# A minibinder for the phage Cro-like repressor from Lactobacillaceae

Target, the phage Cro-like repressor: MSFEVNLELIKTVRVKKGMSLTHMAEVLGLPSTDKYSRREKGEYRFRAVEIPAVAKELGIPYEKIFVSSLRKSKKESVSKHIHAQREEAVK

Starting binder: DEEEDEDDEEEEEEEEEDLELLIRILNALESGDISGAAEAFEELMRRFPEDNVEIILQLIFAFLEFLVQQGILSPEQVRRFYRRVAAIRAAR

Structure prediction before any mutation:
Amino acid sequence: MSFEVNLELIKTVRVKKGMSLTHMAEVLGLPSTDKYSRREKGEYRFRAVEIPAVAKELGIPYEKIFVSSLRKSKKESVSKHIHAQREEAVK
Amino acid sequence: DEEEDEDDEEEEEEEEEDLELLIRILNALESGDISGAAEAFEELMRRFPEDNVEIILQLIFAFLEFLVQQGILSPEQVRRFYRRVAAIRAAR
């Protein structure tokens, strides 16, 4: 229903690439490392123009940096049905 | 212990408006509401310098291509959005 910034992806890629919170704060022109840290944790929102800058720095495609919650729930539902059917077949 | 302070809300209000407008554009596009997306873009454009608008448009266009690949939008819907954006920018 609503898109959200994929904070987990941002953190995962940043850590994987060994980039510091301080480096990211400098890239975005933020006054402190804490300002970036709060954004990545979801305690404070990224500005709209910061999103492309984060994606570019981390090499994340723009279409992946947002996630829709509707698509996640469909995948989980299908997985549960397959598991239940398998148990009965083995009997 | 409230986790919210007044200063956090004040800073968040300014940044929330611009990010919320971007998200509103994306949500409208996903639902096929081209007019709603264009209206939200027009508001966002009033708030930002042209250089920032251009950067945000690159993100929106990449997202549109993704939506077409997923079968959520048709190429015609994307062309309609492009025309609305061009008209809004030309009116500046």

All structures and binding outcomes described here are computed predictions, and none comes from an experiment.

## The binder's first and third helices

Trial 1 makes F66→Y in the binder's third helix, and the calculation is indifferent to it. Either ring lies against the target's E63, and the added hydroxyl finds no new partner. The starting binder remains the working design.

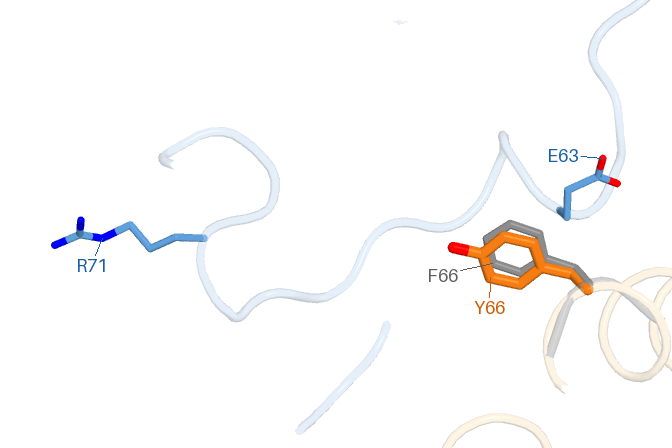
F66→Y beside target E63 and R71, with the old side chain gray, the new one orange and target residues blue. The close-ups each come from a single predicted structure, whose polar contacts are dashed; only those that persist from model to model count as bonds in the text.

Trial 2, E11→D in the first helix, makes no appreciable difference and is not kept. The shorter acid gives up a salt bridge to target K35 and only grazes target Y44. That bridge seems to contribute little, as is common for exposed ion pairs.

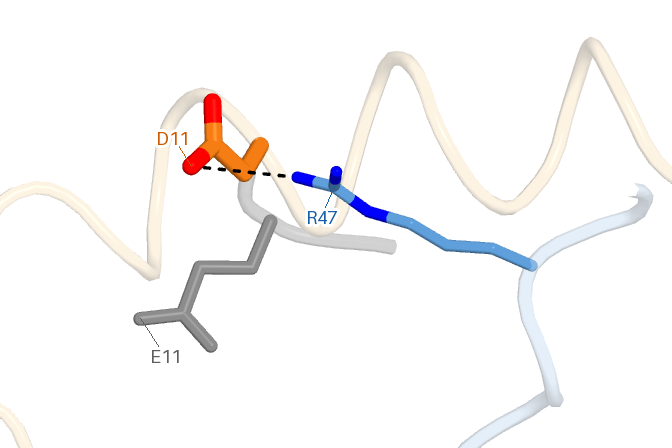
E11→D near target R47, with the old binder overlaid on the new pose.

In trial 3, F63→W is disfavored by the calculation. Tryptophan still meets target F3 but leaves target E63. Binder L26 also loses F3, while binder N27 loses its contact with target S2 and trades its hydrogen bond to the F3 backbone for simple packing. The larger ring probably crowds its neighbors.

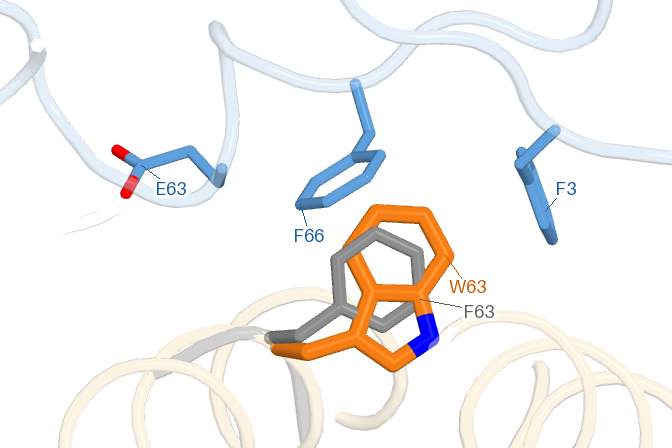
F63→W among target F3, E63 and F66.

Trial 4 combines E12→Y/I23→M, a pair the calculation disfavors. Tyrosine hardly reaches target Y44, which the glutamate rested against, while methionine keeps target F3 and adds target F66. The weakened Y44 contact may outweigh that gain, but the two mutations cannot be judged separately.

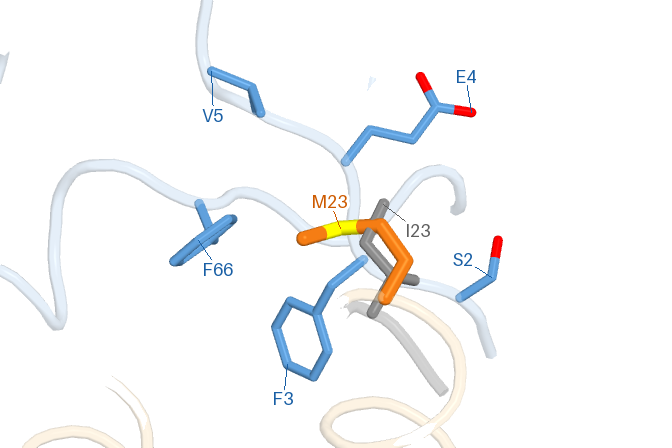
I23→M with target S2, F3, E4, V5 and F66.

## Around the target's Y62 and V49

Trial 5 introduces Q58→F, with a neutral result. The new ring in the third helix settles against target Y62, which glutamine only brushed. The binder also repositions, bringing its I55 onto target V49 and taking its E16 off target R45. These changes may offset one another, and the mutation is dropped.

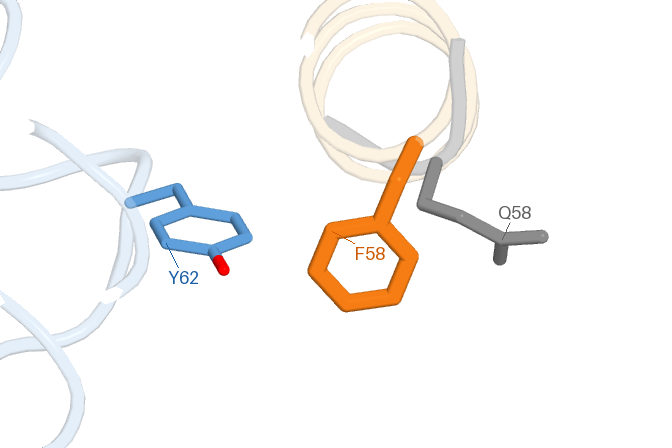
Q58→F beside target Y62, with the old binder overlaid on the new pose.

The calculation disfavors trial 6, N52→M/Q58→W. Methionine touches target V49 as asparagine did, and tryptophan, despite its size, scarcely meets target Y62. The binder moves on the target, but the contacts offer no clear reason for the decline.

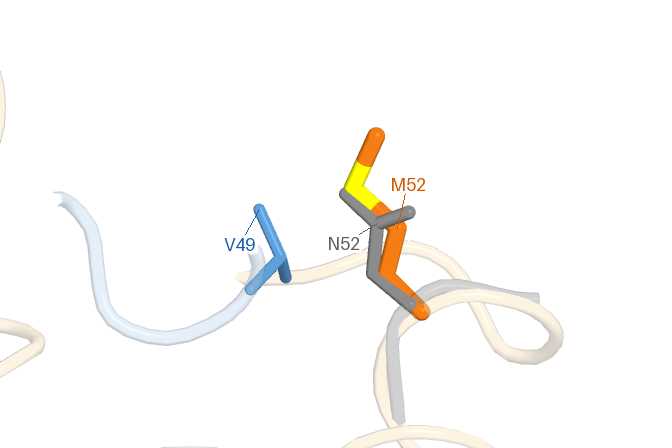
N52→M beside target V49, with the old binder overlaid on the new pose.

Trial 7, D18→Q/N52→D, is favored by the calculation and becomes the working design. In the first helix, Q18 keeps a hydrogen bond to the backbone of target A48 and adds one to that of V49. In the third, D52 stays against V49 and forms a salt bridge with target R47. Binder I55 gains V49, while binder E16 loses target R45. Glutamine's longer reach and aspartate's complementary charge are both plausible sources of the gain.

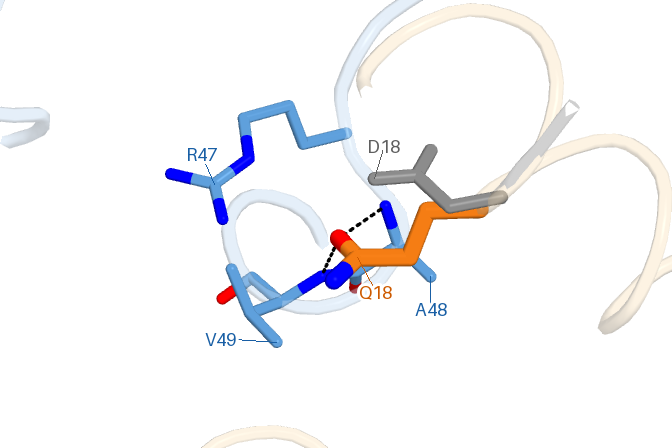
D18→Q with target R47, A48 and V49, the old binder overlaid on the new pose.

With I55→T/Y82→Q in trial 8, the prediction is essentially unchanged, and neither mutation is retained. The smaller, more polar threonine holds target V49 but lets go of P52, and binder E20 picks up target R45. Position 82, in the fourth helix, has no lasting contact in either form. Position 55 appears to tolerate some trimming.

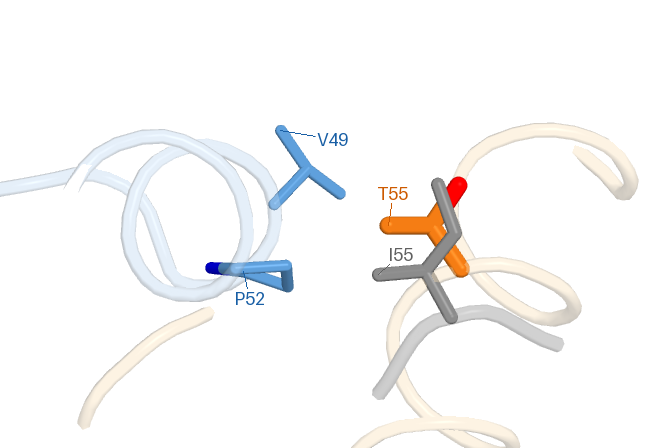
I55→T beside target V49 and P52.

## The hydrophobic center and the binder's periphery

Trial 9, L26→G/L59→V, is strongly disfavored by the calculation. L26 covered target F3 and F66, whereas glycine just skims F3. L59 spanned target I51, P52, Y62 and F66, and valine reaches only P52 and F66. The binder shifts, its E30 leaving F3 and its F63 leaving target Y62 and F66. Shrinking both leucines likely hollows out the interface, and glycine may also destabilize the first helix.

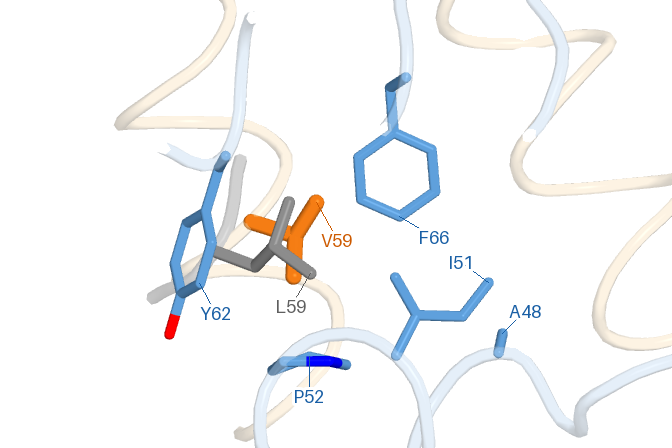
L59→V among target A48, I51, P52, Y62 and F66.

Trial 10 tests I72→L and comes out level with the working design. Neither isomer at this binder loop position engages the target consistently, so isoleucine stays.

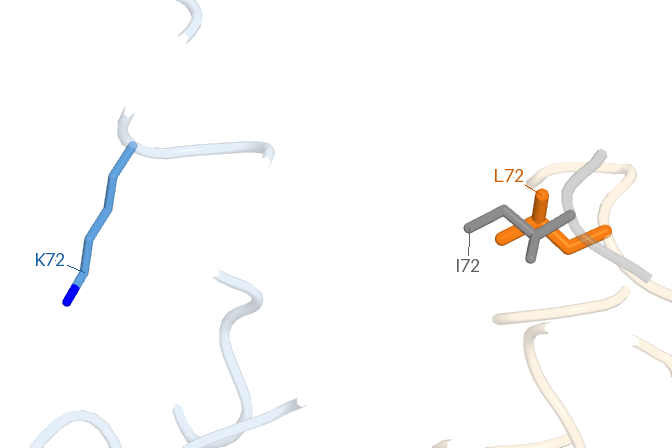
I72→L near target K72.

In trial 11, Q70→S leaves the prediction about where it was and is set aside. One polar residue replaces another in the third helix, and neither has a regular partner on the target.

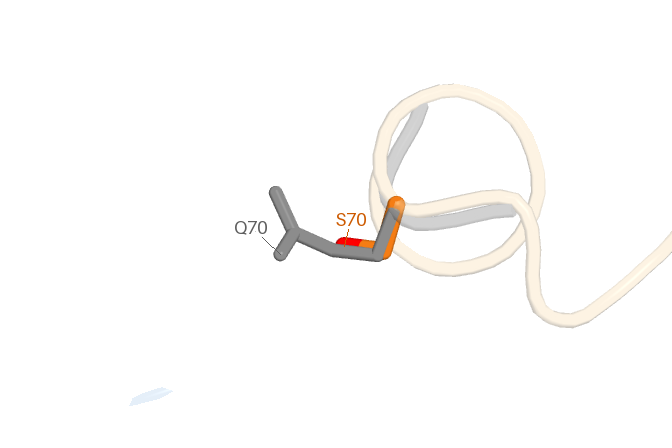
Q70→S, with the old binder overlaid on the new pose and no target residue near enough to draw.

V78→E, in trial 12, is neither favored nor disfavored. The binder sits somewhat differently, but this fourth-helix position makes no persistent target contact whether nonpolar or charged. Valine is kept.

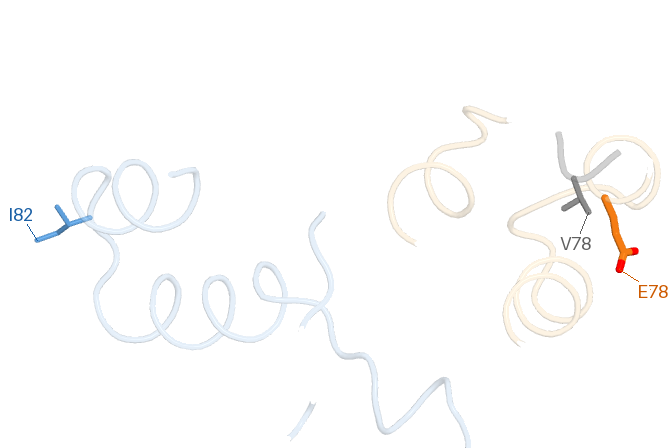
V78→E near target I82.

Trial 13 pairs L26→V/E30→K, and the calculation strongly disfavors it. Valine still touches target F3 and F66, and lysine still touches F3, but the binder is displaced. Its Q18 loses the hydrogen bond to target V49, and its L19 loses target V5. Binder E15 gains a salt bridge to target R47 and moves away from target E50, evidently without compensating. As in trial 9, a smaller residue at 26 accompanies a large decline, although the charge reversal at 30 could contribute here.

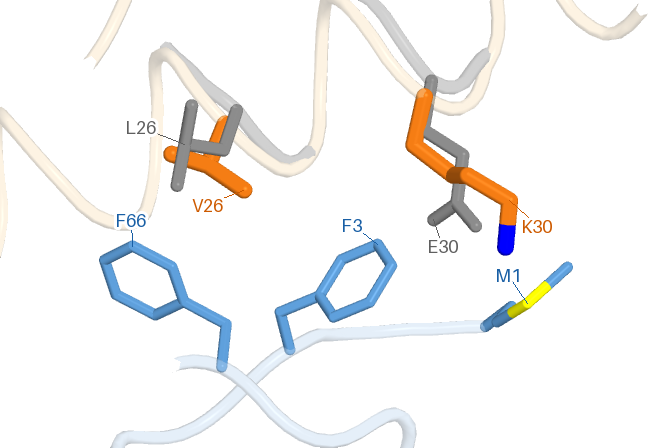
L26→V/E30→K with target M1, F3 and F66, the old binder overlaid on the new pose.

Trial 14, E9→S/F61→Y, has no clear effect and is not adopted. These positions, in the binder's first and third helices, make no sustained contact with the target before or after mutation.

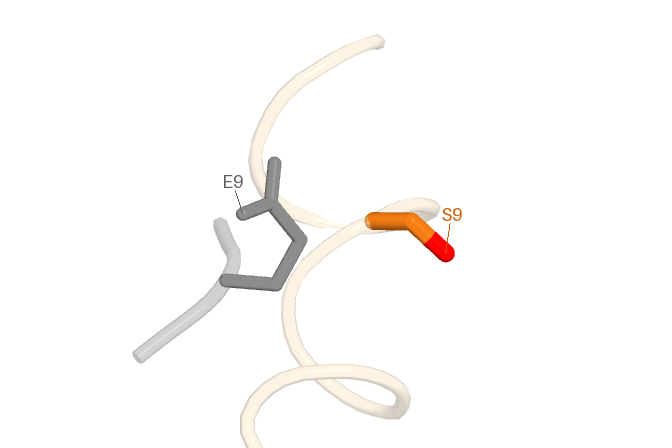
E9→S, with the old binder overlaid on the new pose and no target residue in drawing range.

## Along the first helix, from the target's R45 loop to F3

Trial 15 makes E15→A/F66→Y, which the calculation favors, and both mutations enter the working design. Binder E15 formed a salt bridge with target R39 and lay against R47, but it also sat close to the like-charged target E50. Alanine gives up the bridge, removes that likely repulsion and nestles against target R45 and R47. Binder E16 now contacts R45 and forms a salt bridge with it. Binder Y66 simply keeps target E63. Since F66→Y alone was neutral in the starting binder, E15→A is the likelier cause.

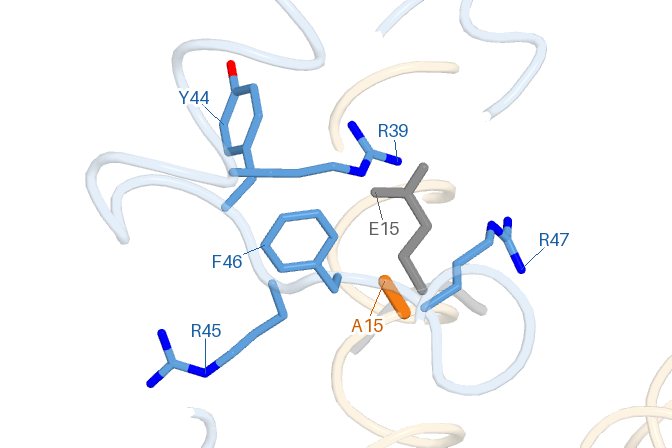
E15→A with target R39, Y44, R45, F46 and R47.

In trial 16, L19→Y/L59→F is disfavored by the calculation. Tyrosine keeps target V5 and R45, adds I51 and hydrogen-bonds to the V5 backbone, while phenylalanine meets the same target residues as L59 did. Binder I23 gains target F66, but binder L22 loses it, and binder N27 separates from target S2. Two bulky rings may disturb the surrounding fit more than their new contacts repay.

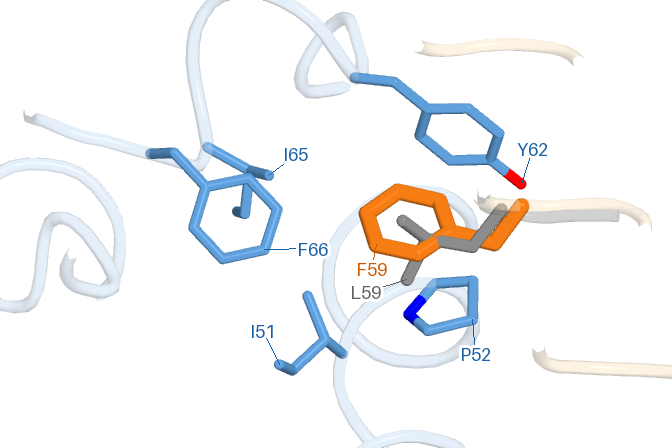
L59→F among target I51, P52, Y62, I65 and F66, with the old binder overlaid on the new pose.

Trial 17, E12→Q, is favored by the calculation and is carried forward. Glutamine preserves the contact with target Y44 and adds a hydrogen bond to the backbone of target R45. Binder F63 also regains target E63. An amide can donate a hydrogen bond where a carboxylate cannot, which probably explains the gain. Keeping glutamate's shape may matter too, since the tyrosine of trial 4 fell away from Y44.

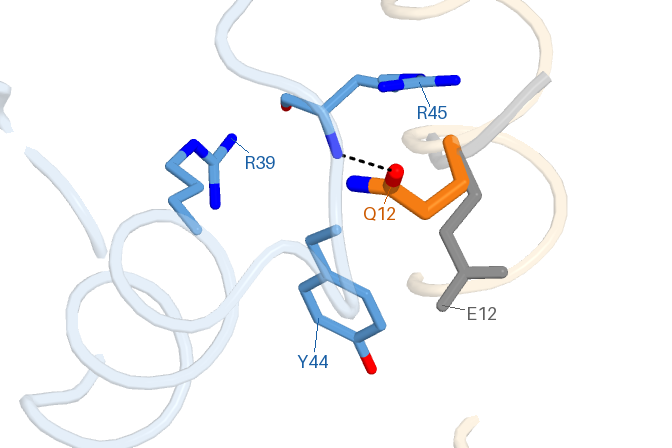
E12→Q with target R39, Y44 and R45.

Trial 18 brings I23→N/I56→M, and the calculation disfavors the pair. Asparagine stays on target F3 and adds a hydrogen bond to its backbone, while methionine retains target A48 and V49. Nearby contacts rearrange: binder L19 exchanges target V5 for A48 and F66, and binder N27 gains packing with F3. Binder A15 loses target R45, and binder L22 loses A48. Placing a polar group against an aromatic patch may be costly, though the flexible methionine could also be responsible.

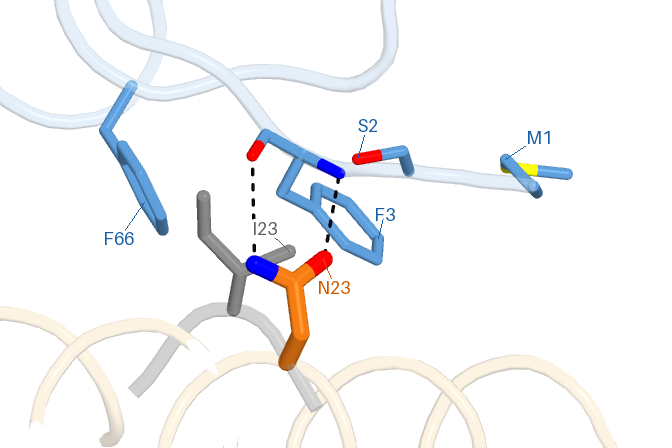
I23→N with target M1, S2, F3 and F66.

## The whole interface

The best design is the one from trial 17, carrying E12→Q/E15→A/D18→Q/N52→D/F66→Y. The calculation strongly favors it over the starting binder and models its interface with confidence.

Final binder: DEEEDEDDEEEQEEAEEQLELLIRILNALESGDISGAAEAFEELMRRFPEDDVEIILQLIFAFLEYLVQQGILSPEQVRRFYRRVAAIRAAR

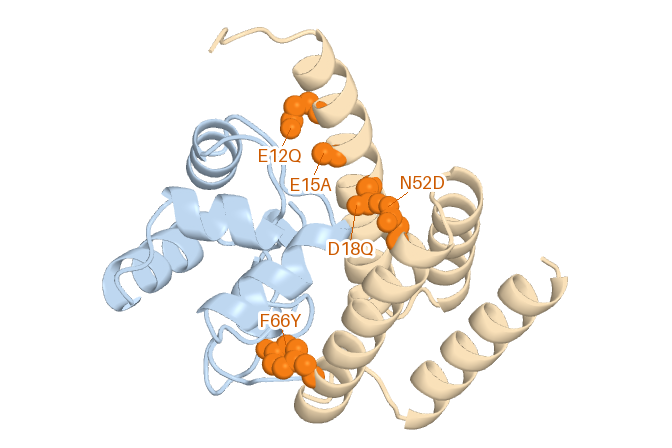
The final complex, with the target pale blue, the binder pale orange and side chains that differ from the start as orange spheres.

The predictions favor a binder that covers the target's hydrophobic patch of F3, V5, I51, P52, Y62 and F66 with closely fitted nonpolar side chains. Binder L19, L22, I23, L26, L59 and F63 provide this cover, while I55 and I56 lie against target V49. Leucine-sized residues at 26 and 59 appear especially important, although neither position was changed alone.

Along the target's stretch from Y44 to V49, the predictions favor complementary polar groups. These are glutamines at binder positions 12 and 18 to hydrogen-bond with the backbone, and acids at 16 and 52 to pair with target R45 and R47. A small, uncharged residue suits position 15, near target E50.

The changes to avoid are tryptophan at binder position 63 and, on the evidence of paired mutations, smaller residues at 26 and 59, aromatic rings at both 19 and 59, and replacements for I23. Mutations at positions without lasting target contact offer no predicted benefit, and an extra contact seems to help only when the surrounding fit survives.